Changing a nanobody against an X8 domain-containing protein

The target is an X8 domain-containing protein: MCKHLSFFLLLFSFISGGTLMKINGQKTWCIAKPSSDQATLLTNINYACSKVDCQIIQKGCPCFNPDNLINHASIAMNLYYQSMGRNVWNCDFKGSGLIVITDPSYGNCLYV

The starting binder is a nanobody, numbered sequentially along its chain: QVQLQESGGGLVQAGGSLRLSCTTSGFTPRAYVSSWFRQAPGEEREFVGAILSITGHTDYADSVKGRFTISRDNAKNTFYLQMNSLKTEDTAVYYCAKATGPRFITSPKAYDYWGQGTQVTVSS

Predicted complex (target, then binder):
């Protein structure tokens, strides 16, 4: 069962002065490559969920729908990636991970 | 102290059906993929199929697609292999297993927890 809706505060970035400034780097997410086969996606989910709480992809939780494996793997892989501090190697998943710079959230499923 | 136990094996005629069960006792922390393997005499263990316990998604070996279905009942700590349209080449010892590491789920090496096996014999 999904217990409570979780709400996260949004951070915003400031741009100053006409020079390029970085503030803590650009937010990125980890998703599964579209070409990933089912065995790879199952492997990735099992691994990621062994390290982080994957309740959000369970039936009745915000990220269960759409009920397909690439969607569930993407959410699980991103949970792992974020928990590890967004290092590039934490999205590798033996070559099946894709780092994206656009928030992949949809509907009630908010990617952390 | 995790134990997996298969049941439901036996003798069946070709074209027939069997349903295998695998019941888990003890604690299996964060082992979300449960699988069936089989081993015919003189051969290596062969992946049959897997189910992701938290969402119910499955994957199957090509040799059984369309004939075998894996399902689960999380309240009973049990998952199942429904085998339909059985062929003589399906004759094997069937094992259930749970994956615990990052290794690829079609490899027996991904699995630390195994049942004892149940014989399925398909006669012509």
């Amino acid at each position: 069962m999904c217990k409570h809706l979780s709400f996260f505060l949004l951070l915003f970035s400031f741009i100053s002065g006409g020079t390029l400034m970085k503030i803590n780097g650009q937010k990125t997410w980890c998703i599964a490559k579209p070409s990933s086969d089912q065995a790879t996606l199952l492997t990735n989910i099992n691994y990621a969920c062994s390290k982080v709480d994957c309740q959000i992809i369970q039936k009745g939780c915000p990220c269960f729908n759409p009920d397909n494996l690439i969607n569930h793997a993407s959410i699980a892989m991103n949970l792992y990636y974020q928990s590890m501090g967004r290092n590039v190697w934490n999205c590798d998943f033996k070559g099946s991970g894709l780092i994206v710079i656009t928030d992949p959230s949809y509907g009630n499923c908010l990617y952390v | 102290q995790v134990q997996l136990q298969e049941s439901g094996g036996g003798l069946v005629q070709a074209g027939g059906s069997l349903r295998l069960s695998c019941t888990t006792s003890g604690f299996t922390p964060r082992a979300y993929v449960s699988s069936w393997f089989r081993q015919a005499p003189g051969e290596e263990r062969e992946f049959v199929g897997a189910i992701l316990s938290i969402t119910g998604h499955t994957d199957y070996a090509d040799s059984v697609k369309g004939r075998f279905t894996i399902s689960r009942d999380n309240a009973k700590n049990t998952f199942y292999l429904q085998m339909n349209s059985l062929k003589t080449e399906d004759t094997a010892v069937y094992y259930c297993a749970k994956a615990t590491g990052p290794r690829f789920i079609t490899s027996p090496k991904a699995y630390d927890y195994w049942g004892q096996g149940t014989q399925v014999t398909v006669s012509s």

All structures and binding effects described here come from computation, not measurement.

Problem 1. The template, meaning the best design so far, begins as the starting nanobody. Its CDR3 residue F104 rests against target A39 and T40. Assess whether F104->V damages binding.

Solution. It does; predicted binding suffers, and the template stays. The variant has no reliable pose, so its contacts are unknown. In this setting, the smaller valine may cover the target helix less well.

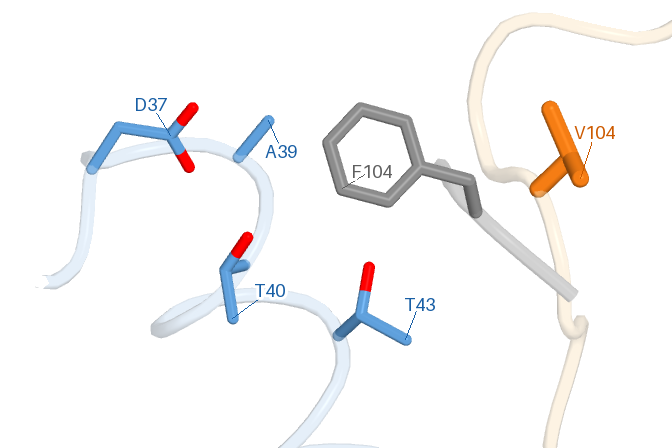
F104->V beside target A39, T40 and T43, with the old side chain gray, the new one orange and target residues blue. The close-ups each come from a single predicted structure, whose polar contacts are dashed; only those that persist from model to model count as bonds in the text.

Problem 2. Binder G56 in CDR2 has no stable target contact, while in CDR3 P102 lies against target Y47 and F104 against target A39 and T40. Would G56->D/P102->K/F104->V tighten or loosen the grip?

Solution. Tighten it, by prediction, and all three changes enter the template. Binder D56 makes no lasting contact, K102 grazes target T43, N46 and Y47, and V104 grazes target T43 and K94. CDR1 trades contacts: R30 gains target K51 and V52, and A31 gains target C49, while Y32 and V33 lose some hold. Since F104->V alone hurts, its companions presumably compensate, but neither can be credited separately.

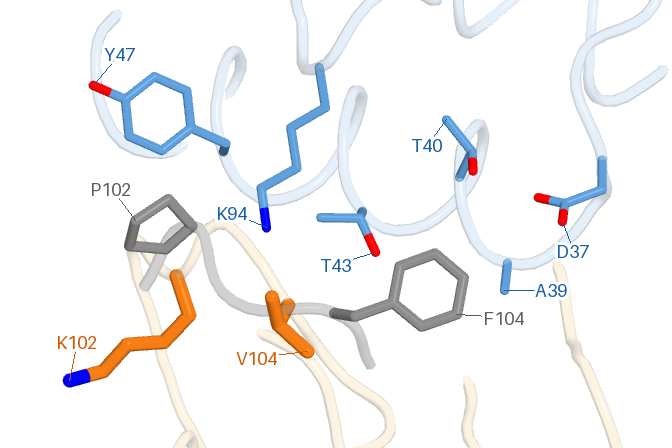
P102->K/F104->V near target A39, T40, T43, Y47 and K94.

Problem 3. Binder Y32 in CDR1 brushes target N46, and T58 in CDR2 hydrogen-bonds through its backbone to target Q38. If the budget covers only variants that improve binding, does Y32->F/T58->L qualify?

Solution. It doesn't; computed binding goes down, and both changes are dropped. Both positions keep their contacts, and binder H57 adds one with target L42, so the contacts do not explain the decline.

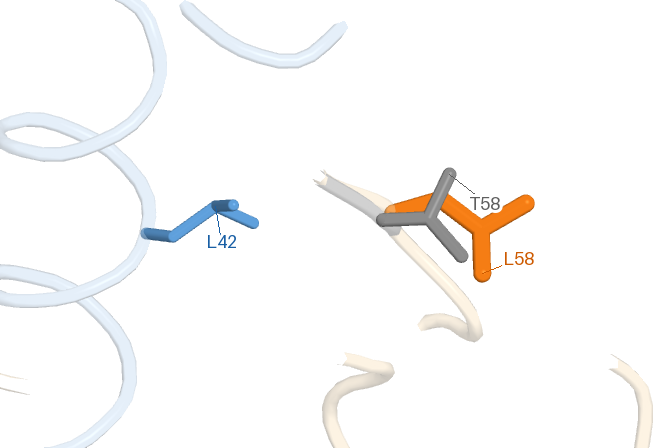
T58->L beside target L42.

Problem 4. Binder A31 in CDR1 touches target C49. In CDR2, H57 nestles against target N68, L69 and H72, hydrogen-bonding to the last. True or false: with A31->G/H57->S, the binder no longer binds as well as the template.

Solution. True; it is predicted to bind far less well and is discarded. No trustworthy pose emerges. Serine probably cannot fill the ring's space, and glycine may loosen CDR1, but their effects cannot be separated.

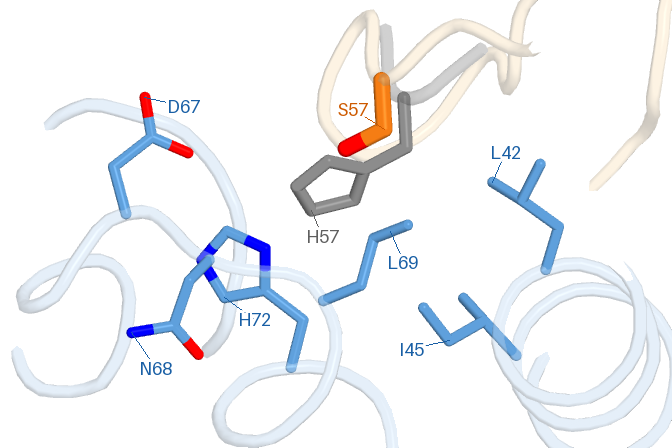
H57->S among target D67, N68, L69 and H72.

Problem 5. Binder A31 sits against target C49. What does A31->H do to binding?

Solution. It weakens modelled binding, so alanine stays. Histidine still meets target C49, and binder I54 gains target C54 and Q58, but binder R30 loses its bond to the target K51 backbone and its packing against V52. The bulkier ring may shift the neighboring loops.

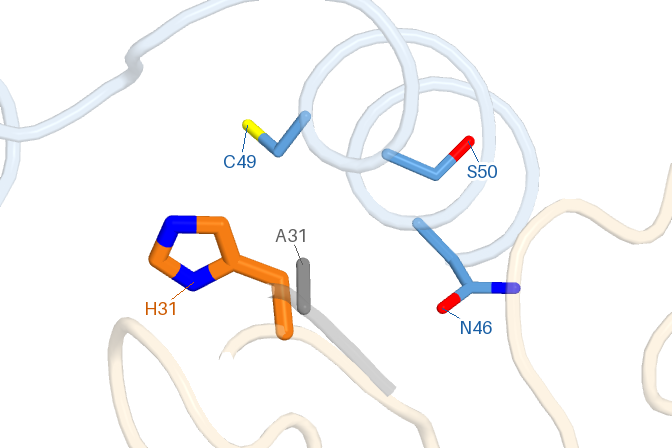
A31->H near target N46, C49 and S50.

Problem 6. Binder R103 in CDR3 leans on target Y47 and hydrogen-bonds to it. Does R103->Y cost us anything in binding?

Solution. Yes, predicted binding falls, and arginine is retained. Tyrosine contacts target T43, Y47, F93 and K94 and bonds to the backbones of the last two, giving up the Y47 hydrogen bond. Its wider reach brings no benefit, for reasons the contacts leave unclear.

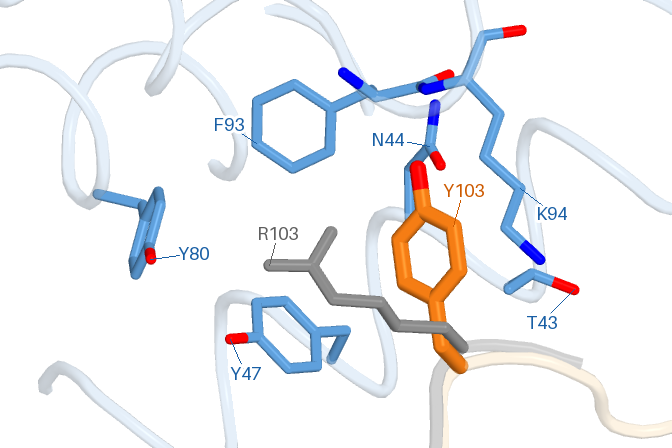
R103->Y among target T43, Y47, F93 and K94.

Problem 7. Binder H57 engages target N68, L69 and H72, while binder K102 only skims target T43, N46 and Y47. Assess whether H57->L/K102->G damages binding.

Solution. It does; computed binding suffers badly, and the template stands. The variant cannot be placed reliably. Leucine's side chain cannot hydrogen-bond to target H72, a plausible cause, though glycine may also make CDR3 too flexible.

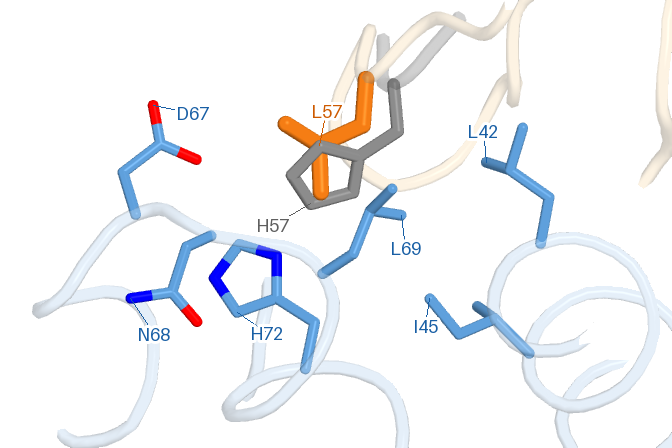
H57->L beside target N68, L69 and H72.

Problem 8. Binder H57 bonds to target H72, whereas T106 in CDR3 has no regular target partner. Would H57->V/T106->M tighten or loosen the grip?

Solution. Loosen it greatly, by prediction, so neither change is kept. The pose is uncertain. Valine lacks both histidine's ring and its polar atoms, and suspicion of position 57 grows, although the methionine could contribute.

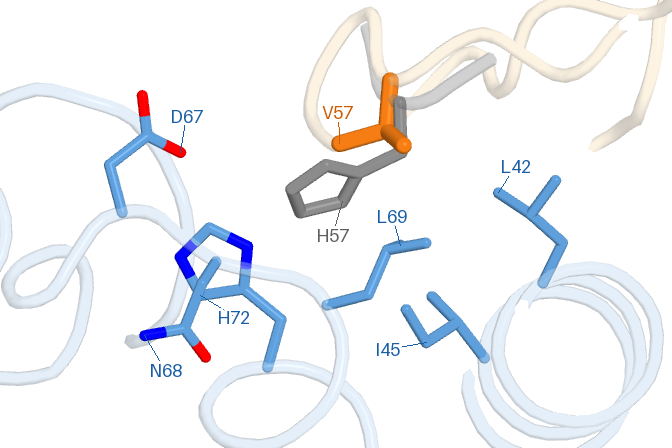
H57->V near target N68, L69 and H72.

Problem 9. Binder T58 makes a backbone hydrogen bond to target Q38. With funds for improvements only, does T58->V qualify?

Solution. It doesn't; predicted binding is about flat, and threonine remains. Valine keeps the bond, probably because it has a similar shape and the bond needs no side-chain hydroxyl.

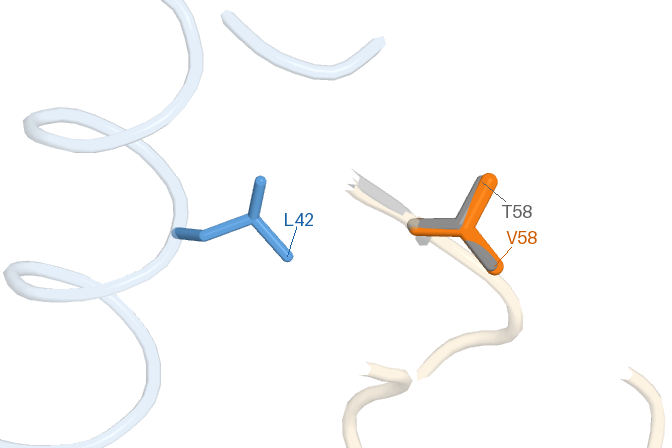
T58->V beside target L42.

Problem 10. Neither binder P29 in CDR1 nor P108 in CDR3 touches the target consistently. True or false: with P29->F/P108->L, the binder falls behind the template.

Solution. False; it is predicted to bind far better and becomes the template. Neither new residue makes a stable target contact. Elsewhere, binder Y32 regains a backbone bond to target N46, K102 settles against target Y47, and V104 reaches target A39. Binder R30 loses its bond to target K51 and packing against V52, and R103 its bond to target Y47, so these appear dispensable. Removing a rigid proline may let a loop seat better, though which change matters is unresolved.

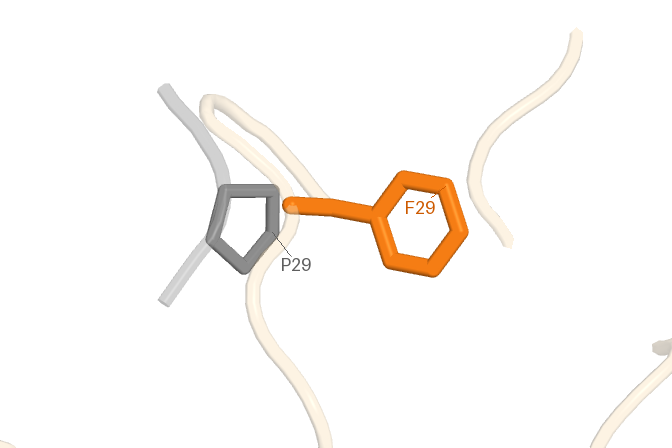
P29->F, with no target residue near enough to draw.

Problem 11. Binder V33 in CDR1 presses against target N46. What does V33->Y do to binding?

Solution. It sharply weakens modelled binding and is rejected. No dependable pose is found. A large aromatic ring probably does not fit so close to the target helix.

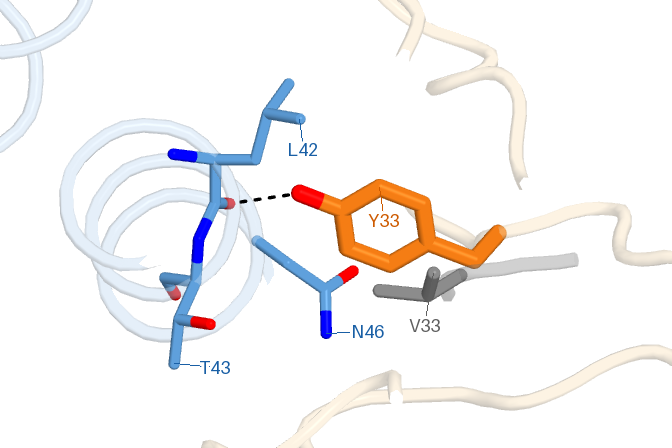
V33->Y beside target L42, T43 and N46.

Problem 12. Binder I105 in CDR3 covers target A39, L42 and T43, and its backbone bonds to T43. Does I105->T cost any binding?

Solution. Yes, binding is expected to drop, so isoleucine stays. Threonine keeps the bond and packing at target T43 but loses A39 and L42. That nonpolar patch likely prefers the larger, hydrophobic side chain.

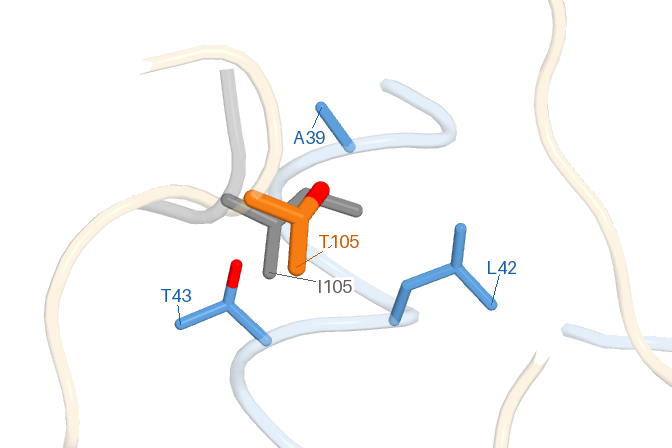
I105->T beside target A39, L42 and T43.

Problem 13. Binder V33 touches target N46, and the backbone of binder T58 bonds to target Q38. Assess whether V33->H/T58->V damages binding.

Solution. It does; predicted binding suffers severely, and the template is unchanged. The variant has no convincing pose. Because T58->V alone is roughly neutral on the earlier template, crowding by another ring at position 33 is the likelier cause.

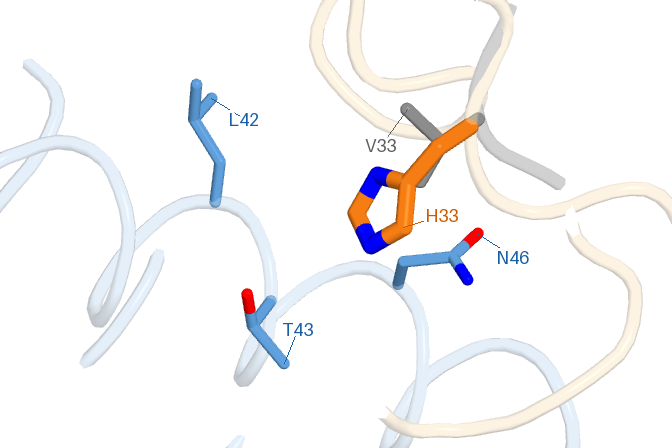
V33->H, laid onto the earlier design's pose, near target L42, T43 and N46.

Problem 14. Binder R30 in CDR1 hydrogen-bonds to the backbone of target V52. Would R30->I tighten or loosen the grip?

Solution. Loosen it a great deal in the model, so arginine remains. Isoleucine finds no steady partner, and binder V104 and I105 both lose target A39. Arginine's long, hydrogen-bonding side chain may anchor this edge and help align the rest.

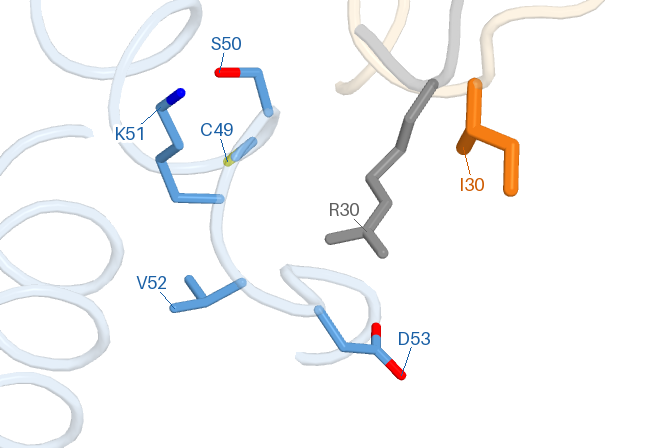
R30->I near target S50, K51, V52 and D53.

Problem 15. Binder V104 rests against target A39. If only stronger binders earn a place, does V104->L qualify?

Solution. It qualifies; computed binding goes up, and leucine joins the template. It still touches target A39, while binder I54 swaps target C49 for C54. Leucine's extra reach may improve the fit against the helix, though the contacts do not establish this.

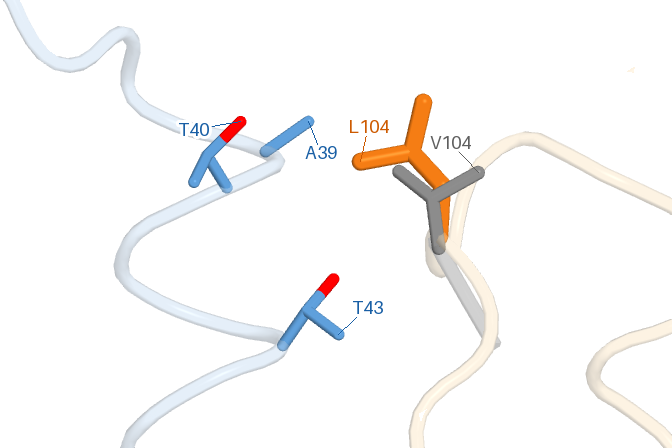
V104->L beside target A39, T40 and T43.

Problem 16. Binder H57 contacts target N68, L69 and H72, and binder T58 bonds to target Q38. True or false: with H57->W/T58->S, the binder no longer matches the template.

Solution. True, it is predicted to bind less well and is set aside. Tryptophan keeps histidine's contacts, including the target H72 hydrogen bond, and adds target D67. Serine keeps the backbone bond, but binder V33 loses target L42. A hydrogen-bonding ring may explain why this loss is milder than others involving position 57, though neither change is tested alone.

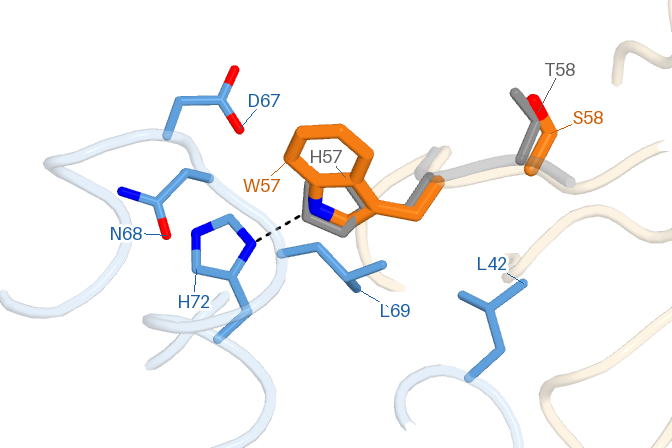
H57->W/T58->S among target L42, D67, N68, L69 and H72.

The best design carries P29->F/G56->D/P102->K/F104->L/P108->L and is predicted to bind far better than the start: QVQLQESGGGLVQAGGSLRLSCTTSGFTFRAYVSSWFRQAPGEEREFVGAILSITDHTDYADSVKGRFTISRDNAKNTFYLQMNSLKTEDTAVYYCAKATGKRLITSLKAYDYWGQGTQVTVSS

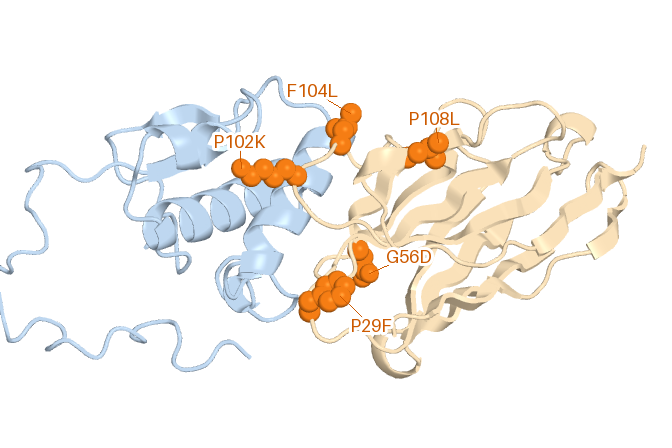
The whole final complex, with the target pale blue, the binder pale orange and side chains that differ from the start as orange spheres.

Against this target, the predictions favor hydrophobic side chains along the helix bearing A39, L42 and T43: isoleucine at binder position 105, leucine over valine at 104, and compact valine at 33. Binder L52, I54 and T55 add packing, though they are never varied. The binder's backbone supplies hydrogen bonds from positions 32, 33 and 99 to target N46, from 58 to target Q38, and from 105 to target T43.

Around that helix, the predictions favor binder R30 reaching the target V52 backbone and binder H57 bonding to target H72. They also favor binder F29 and L108 together in place of prolines, despite their lack of steady target contact. They disfavor rings at binder position 33, histidine at 31, isoleucine at 30, tyrosine at 103, threonine at 105, and variants that give up histidine at 57.